Biochemist: Which surface of the target does this antibody Fv cover? The target is histidinol-phosphate transaminase from Clostridium, possibly just one domain, and both sequences are numbered sequentially along each chain.

Target: MYETTFKELNIEYIKSYVSFIMFKLGEKASELVDFLQRNRIIVKDGKLIGMNGFVRISMGTEEQNRIVIDNIKKFLTHNY

Starting design: VH: EVQLEESGGGLVTPGGSLRLSCAASGYTLSNSVASWVRQTPEKRLEWVAFISKFSFIKSYPDTVKGRFTISRDDAKNTLYLQMSSLQSEDTAMYYCTRIDYKGAEYWGRGTTLTVSS VL: QAVVTQESALTTSPGETVTLTCRSSTGAITDDYLVNWVQEKPDHLFTGLIGATSNRVAGVPVRFSGSLIGGKAALTITGAQTEDEAIYFCALRYYAHAVFGGGTKLTVL

Folding the sequences together gives this model.
């Protein structure tokens, strides 16, 4: 789900087989993190873990992942 | 305060190509979503291209998909629409638009494209 | 594909309240959609009035308001003015897509 969306959006990501995925948003990563927090979605700003410009997302249920992906799309398209 | 100025319109024969430009002032184009919208001679408005913040999402209706390409040059604060395989149905006034983080939509004054033999 | 429908024409008088509507062929407009309202005046002057369904654009008179009522988007002009005579378009936005209505010609006499 995440990987398919990031490929469609041409977003660089680091594939993970574990409980999270990281993707690159560059200088605007902190803006997305703040937007998601306002929408009750907690993610890790990569600058806090030495990965400046990345966002780390813990993978959850299929429904939870869909909600996060939808909010990323809302942020990028000003659908909010 | 916010200004959008389109340019590059003109007369093109069917099958031709043309690039429209939209210079933005009063804001940083990369931090907003932008679109190209056309008004046909029948006065209908049609969205023809969309670009998201930071250019990650680009979208087109089926009527122009594969022929039109939207892009953004952040250094010049300029939006582009590359059009190819132009048809008479593409004749319209073309506007660039910008939607800010509050949903406010700003329009340019438009540039005319005529596709005719 | 969704078809967005507006009244083709409405007539009002100065001081009256008028409501323009915007309807989707696919059913009720849900809150996943955002509605923009734009005004067209001569010569091809387009001005955004309402964004994100209800947010008035800065500088737009307070008599203009946007809402969702009964599954339709509505633009209400409370106390219409003669300068409000124009064509009004709604646009139904869904992520990276937009569909425009056919426009409503508002006459104020």
């Amino acid at each position: 789900m995440y990987e398919t969306t990031f490929k469609e959006l041409n977003i660089e990501y680091i594939k993970s087989y574990v409980s999270f995925i990281m993707f690159k948003l560059g200088e605007k990563a902190s803006e997305l993190v703040d937007f998601l927090q306002r929408n009750r979605i907690i993610v890790k700003d990569g600058k806090l873990i030495g990965m400046n410009g990345f966002v780390r997302i813990s993978m959850g249920t299929e429904e939870q992942n869909r909600i996060v992906i939808d909010n990323i799309k809302k942020f990028l398209t000003h659908n909010y | 305060e916010v200004q959008l100025e389109e340019s590059g319109g003109g007369l093109v024969t069917p099958g031709g190509s043309l690039r429209l430009s939209c210079a933005a002032s009063g804001y940083t184009l990369s931090n907003s979503v932008a679109s190209w919208v056309r008004q046909t001679p029948e006065k209908r408005l049609e969205w023809v291209a969309f670009i998201s913040k930071f250019s990650f999402i680009k979208s087109y209706p089926d009527t122009v998909k594969g022929r039109f390409t939207i892009s953004r040059d952040d250094a010049k604060n300029t939006l582009y629409l590359q059009m190819s395989s132009l048809q008479s149905e593409d004749t319209a006034m073309y506007y660039c638009t910008r939607i800010d983080y509050k949903g406010a939509e700003y329009w340019g004054r438009g540039t005319t494209l005529t596709v005719s033999s | 594909q969704a078809v967005v429908t507006q009244e083709s024409a409405l007539t009002t008088s100065p001081g009256e309240t008028v409501t323009l509507t915007c309807r989707s062929s696919t059913g009720a407009i849900t809150d996943d959609y955002l509605v923009n309202w734009v005004q067209e005046k001569p010569d091809h002057l387009f001005t955004g009035l309402i964004g994100a369904t209800s947010n008035r654009v800065a500088g737009v008179p307070v008599r203009f308001s946007g809402s969702l009522i009964g599954g339709k988007a509505a633009l209400t002009i409370t106390g219409a003015q003669t300068e409000d005579e124009a064509i009004y378009f709604c646009a139904l936005r869904y992520y990276a897509h937009a569909v425009f209505g056919g426009g409503t010609k508002l006459t104020v006499l």

Structural biologist: Mainly the target's last helix, including Lys73 to Thr77, and the tail of His78, Asn79 and Tyr80, with Ile11, Leu25 and Lys28 alongside. Every structure and outcome here is computed by a predictive model, and none is confirmed by experiment.

Biochemist: Taking the starting design as the template, how would heavy Lys53Asn with light Leu34His change engagement?

Structural biologist: Predicted engagement weakens sharply. In the template, heavy Lys53 in CDR-H2 packs against and hydrogen-bonds to the target's Phe75 and His78, while light Leu34 in CDR-L1 rests on its Asn79 and Tyr80. Shortening one and making the other polar may loosen both holds, but the mutant has no reliable pose and the effects can't be separated.

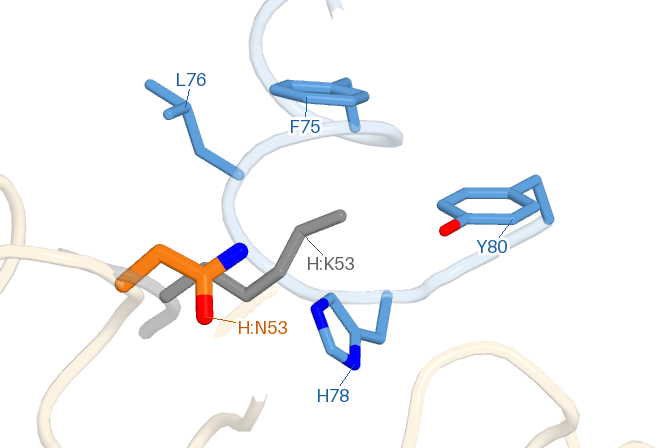
Heavy Lys53Asn near target Phe75, Leu76, His78 and Tyr80, with the old side chain gray, the new one orange and the target blue. Dashes in these pictures mark polar contacts in a single prediction; the description keeps to bonds found in a majority of the models.

Biochemist: Does heavy Phe54Val make a weaker binder?

Structural biologist: Yes, weaker by prediction. This CDR-H2 ring lies against the target's Lys28, Phe75 and Leu76, whereas valine reaches only Lys28. New hydrogen bonds elsewhere, including light Tyr95 to target Asp70, apparently don't repay the lost hydrophobic packing.

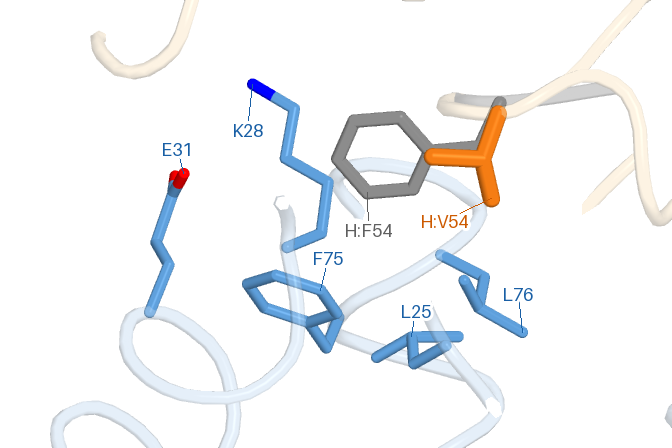
Heavy Phe54Val with target Lys28, Phe75 and Leu76.

Biochemist: How does heavy Tyr101Glu alter recognition?

Structural biologist: Modelled recognition is essentially unchanged. Either side chain at this CDR-H3 position only grazes the target's His78 and Tyr80, so there is probably little to lose.

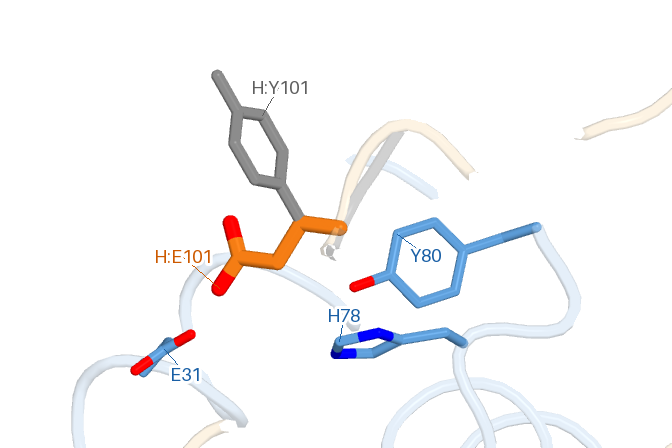
Heavy Tyr101Glu beside target His78 and Tyr80.

Biochemist: What is the verdict on heavy Lys53Ile with heavy Phe56Tyr?

Structural biologist: Neutral; predicted binding is about flat. Heavy Ile53 keeps the backbone hydrogen bond to target Leu76 and packs against Phe75 and Leu76, but gives up lysine's other hydrogen bonds. Heavy Tyr56, also in CDR-H2, still covers target Ile11, Leu25 and Leu76, and adds a hydrogen bond to the Lys24 backbone. Meanwhile heavy Phe54 leaves target Phe75 and Leu76, so gains and losses may cancel.

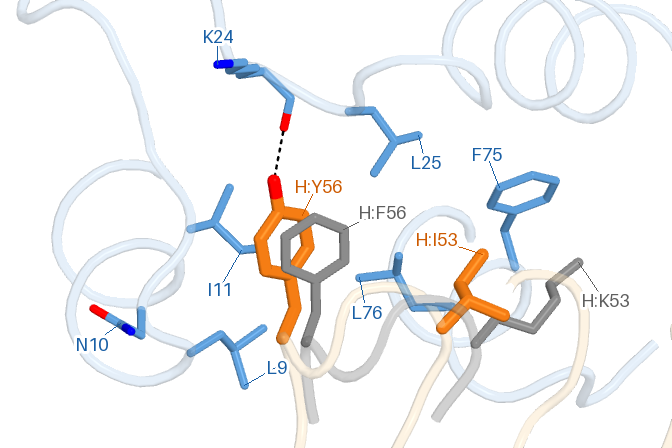
Heavy Phe56Tyr and Lys53Ile with target Ile11, Lys24, Leu25, Phe75 and Leu76.

Biochemist: What would heavy Phe50Ala with light Arg93Tyr do to engagement?

Structural biologist: It is predicted to fall steeply. Heavy Phe50 in CDR-H2 packs against target Thr77, and light Arg93 in CDR-L3 just brushes target Asn79. Alanine could leave a cavity, or tyrosine could crowd the tail; with no trustworthy pose, I can't say which.

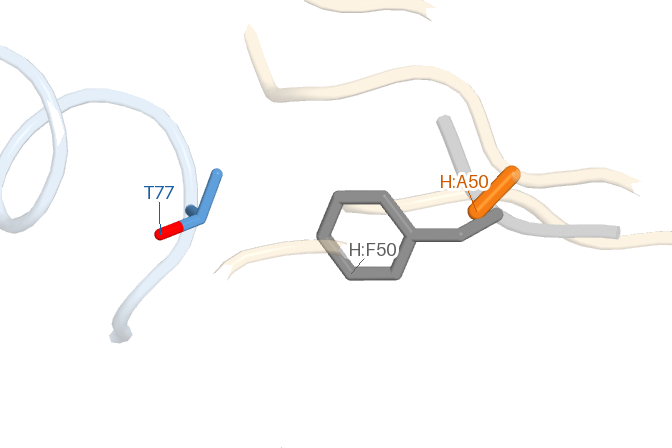
Heavy Phe50Ala next to target Thr77.

Biochemist: Is the binder weaker with heavy Tyr101His?

Structural biologist: Not weaker, just about equivalent in the model. Histidine, like tyrosine, hardly meets the target's His78 and Tyr80. Light Tyr95 picks up contact with target Asp70, to no evident benefit.

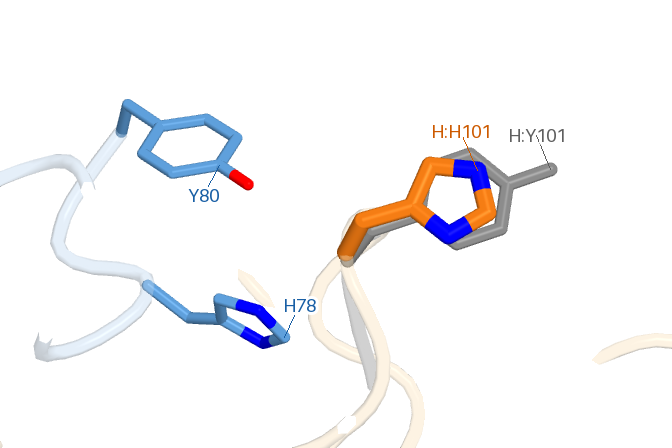
Heavy Tyr101His beside target His78 and Tyr80.

Biochemist: How does recognition respond to light Tyr94Ala?

Structural biologist: Predicted recognition worsens. This CDR-L3 tyrosine only skims target Asn79, and the mutant can't be placed reliably, so the contacts don't explain it. The ring might support the shape of its loop.

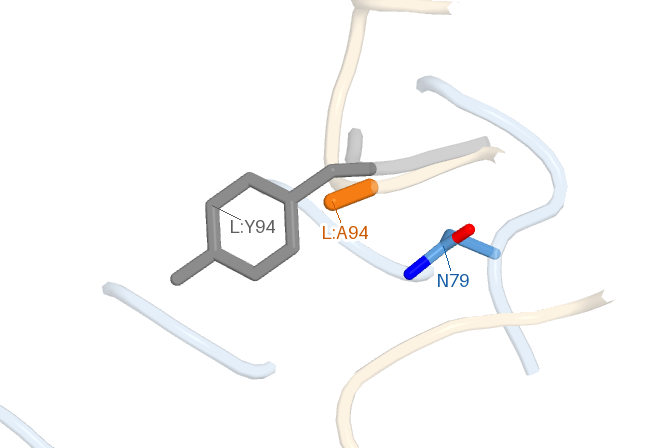
Light Tyr94Ala near target Asn79.

Biochemist: How would you judge heavy Phe54Tyr with light Leu34Gly?

Structural biologist: Unfavourable; expected binding goes down. Tyrosine brings a hydroxyl to a ring that sits against target Phe75 and Leu76, and glycine removes the side chain that meets target Asn79 and Tyr80. Either could hurt, and the new pose is too uncertain to tell.

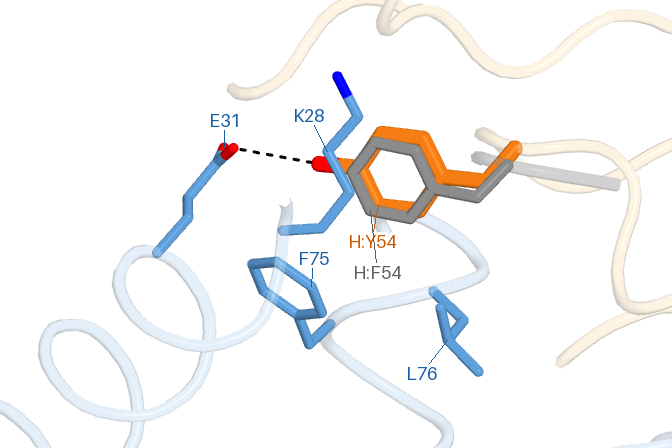
Heavy Phe54Tyr with target Lys28, Phe75 and Leu76.

Biochemist: How would light Tyr95Arg affect engagement?

Structural biologist: It weakens predicted engagement. This CDR-L3 tyrosine lies on the target's Lys73 and Lys74, and its backbone hydrogen-bonds to Asn79. Arginine would put positive charge beside those lysines, a plausible cost, though no dependable pose shows it.

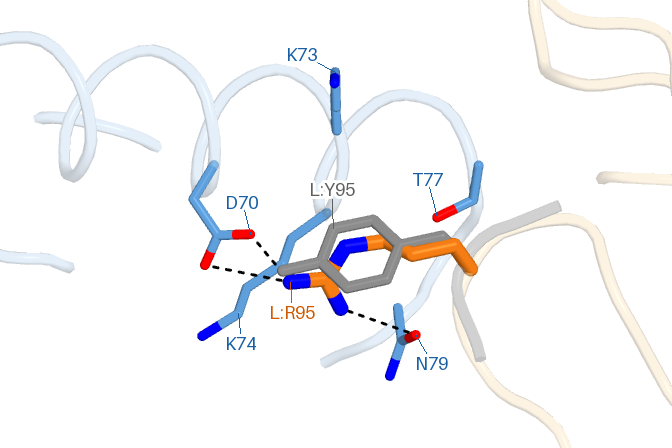
Light Tyr95Arg with target Asp70, Lys73, Lys74 and Asn79.

Biochemist: Does light Asp32Ser weaken the binder?

Structural biologist: No, it is modelled as roughly equivalent. The backbone of this CDR-L1 aspartate hydrogen-bonds to target Asn79, which serine scarcely contacts, and heavy Phe54 slips off target Phe75. Neither the acid nor that bond seems essential.

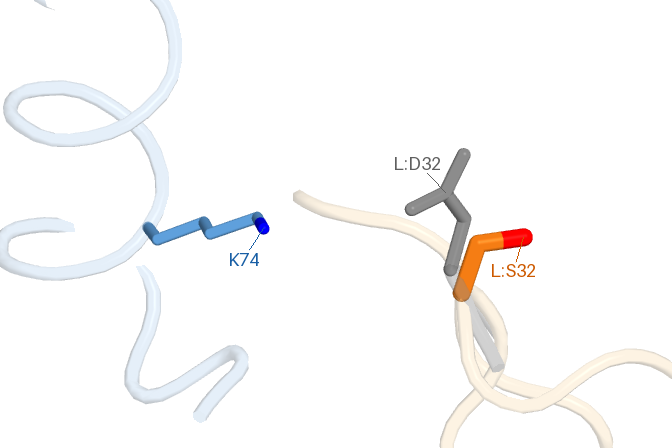
Light Asp32Ser with target Lys74.

Biochemist: What happens to recognition with heavy Val33His?

Structural biologist: It becomes far worse in the prediction. This CDR-H1 valine nestles against the target's Thr77 and His78. A larger, polar ring probably doesn't fit there, although no convincing pose emerges to check.

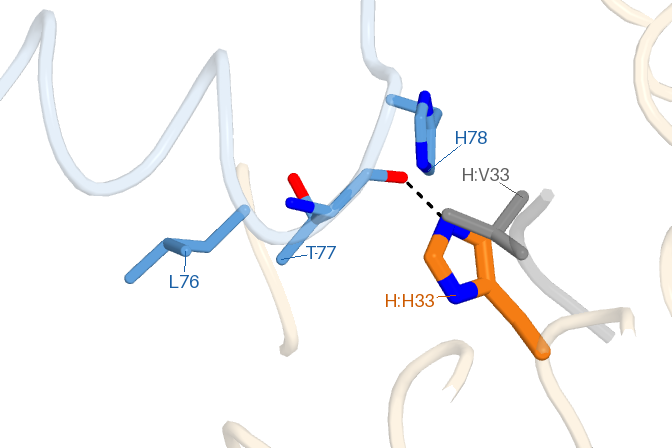
Heavy Val33His against target Leu76, Thr77 and His78.

Biochemist: What verdict goes to heavy Ile57Val with light Asp32Thr?

Structural biologist: Unfavourable; predicted binding drops. Heavy Ile57 in CDR-H2 packs against target Leu9 and Leu76, so a shorter valine may leave a gap. Branched threonine might also disturb the light-chain backbone that bonds to target Asn79. The pose is unresolved, and neither mutation is isolated.

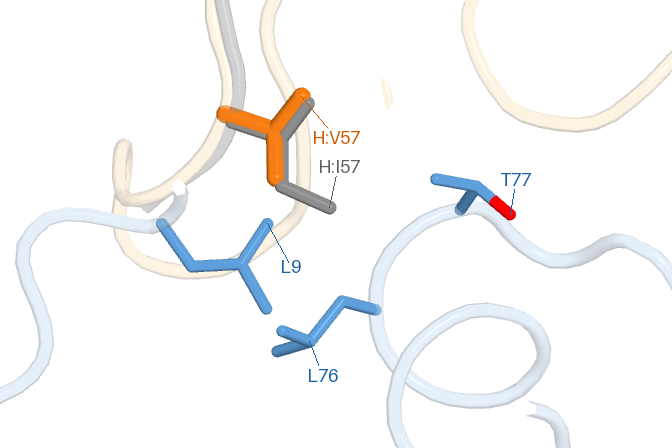
Heavy Ile57Val with target Leu9, Leu76 and Thr77.

Biochemist: How would heavy Tyr101Asp with light Asp32Gly change engagement?

Structural biologist: Predicted engagement strengthens, and this pair becomes the template. Heavy Asp101 stays at the fringe of target His78 and Tyr80, while light Gly32 keeps the backbone bond to target Asn79. Light Tyr95 gains packing on target Asn79 and Asp70 and a hydrogen bond to Asp70, though that bond also appears in steps that bring no gain. Glycine may let the light chain settle around the tail, but neither mutation can take the credit alone.

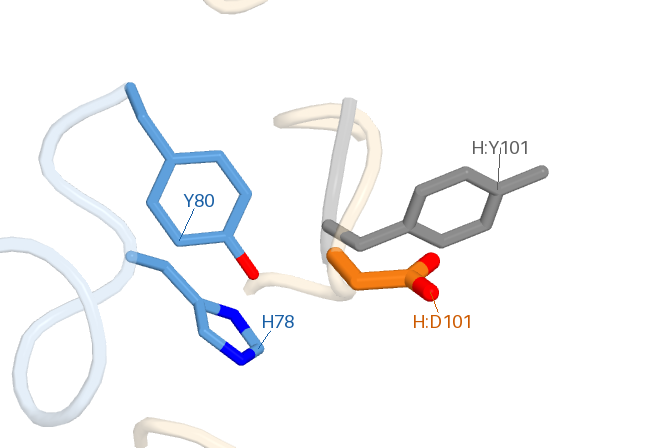
Heavy Tyr101Asp beside target His78 and Tyr80.

Biochemist: Do light Leu34Tyr and light Arg93Asn make that template a weaker binder?

Structural biologist: Yes, much weaker by prediction. In this template light Arg93 hydrogen-bonds to the backbone of target Thr77, which asparagine may be too short to reach. Tyrosine could also be too bulky where light Leu34 meets target Asn79 and Tyr80. Without a credible pose, both remain guesses.

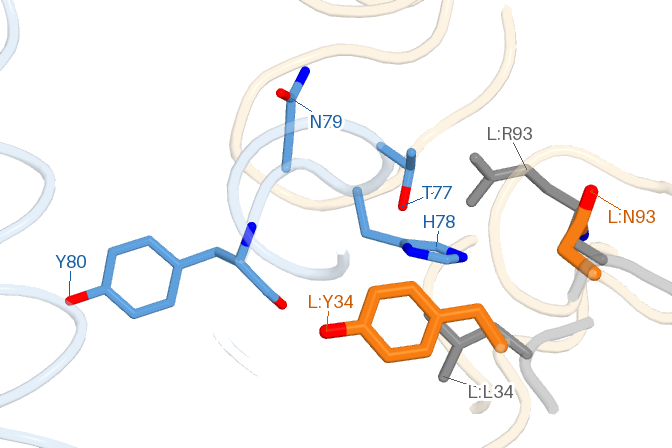
Light Leu34Tyr and Arg93Asn around target Thr77, His78, Asn79 and Tyr80.

Biochemist: How does heavy Asp100Gly alter recognition?

Structural biologist: Modelled recognition improves, and the mutation joins the template. This CDR-H3 residue hydrogen-bonds to target His78 through its backbone, which glycine preserves. Heavy Ile99 trades its hydrogen bond to that histidine for packing, and heavy Lys53 switches a hydrogen bond from target His78 to Tyr80. I infer that shedding the acid, or gaining flexibility, lets the loop fit the tail better.

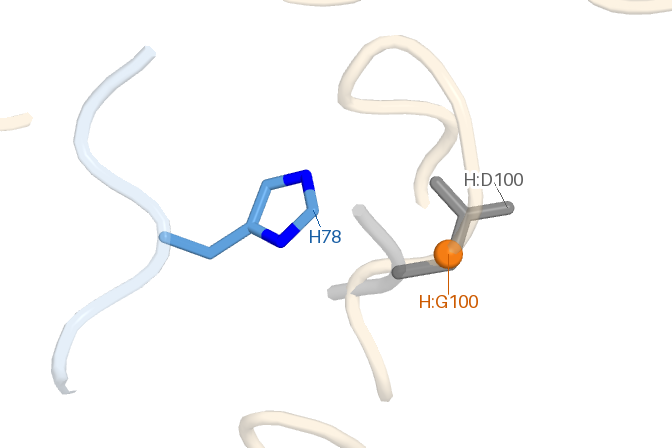
Heavy Asp100Gly next to target His78.

Biochemist: What is your verdict on heavy Phe56Ile?

Structural biologist: Favourable; predicted binding goes up, and it is carried forward. Isoleucine keeps the ring's contacts with target Ile11 and Leu76 and exchanges Leu25 for Leu9. A branched aliphatic side chain may nest better in that hydrophobic patch, even though heavy Lys53 loses its hydrogen bond to the target's Phe75 backbone.

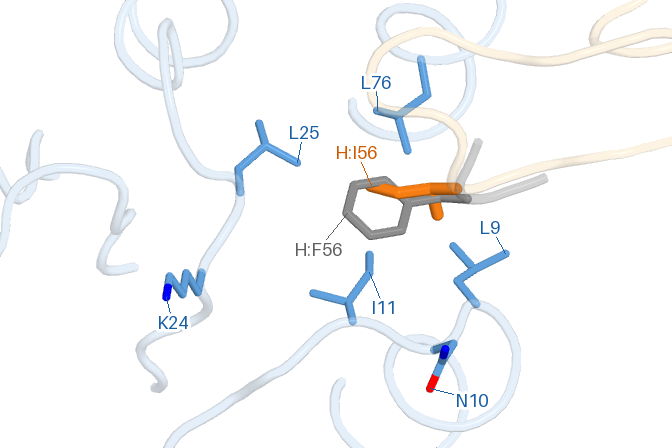
Heavy Phe56Ile among target Leu9, Ile11, Leu25 and Leu76.

Biochemist: Which design comes out best overall?

Structural biologist: The one with heavy Phe56Ile, Asp100Gly and Tyr101Asp and light Asp32Gly. It is predicted to bind far better than the start, with moderate confidence in the interface.

Final design: VH: EVQLEESGGGLVTPGGSLRLSCAASGYTLSNSVASWVRQTPEKRLEWVAFISKFSIIKSYPDTVKGRFTISRDDAKNTLYLQMSSLQSEDTAMYYCTRIGDKGAEYWGRGTTLTVSS VL: QAVVTQESALTTSPGETVTLTCRSSTGAITDGYLVNWVQEKPDHLFTGLIGATSNRVAGVPVRFSGSLIGGKAALTITGAQTEDEAIYFCALRYYAHAVFGGGTKLTVL

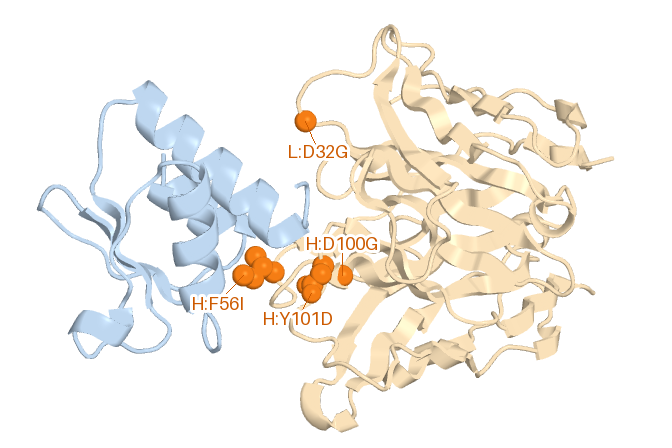
The whole final complex, with the target pale blue, the binder pale orange and the side chains that differ from the start as orange spheres.

Biochemist: So what does this target want from a binder?

Structural biologist: The predictions favour hydrophobic cover for its Leu9, Ile11, Leu25, Phe75 and Leu76, with phenylalanine at heavy 54, isoleucine at heavy 56 and probably isoleucine at heavy 57. They favour compact heavy Val33 against its Thr77 and His78, and light Tyr95 over its Lys73 and Lys74. Its tail takes backbone hydrogen bonds from heavy 100 and light 32, where glycine suffices, while heavy 101 tolerates varied side chains.

Heavy Phe50 and Lys53 and light Leu34 and Arg93 also look worth keeping, though they change only in pairs, and heavy 53 accepts isoleucine in one of those. The predictions argue against bulk at heavy 33, shrinking heavy Phe54 or light Tyr94, and arginine at light 95 beside the target's lysines.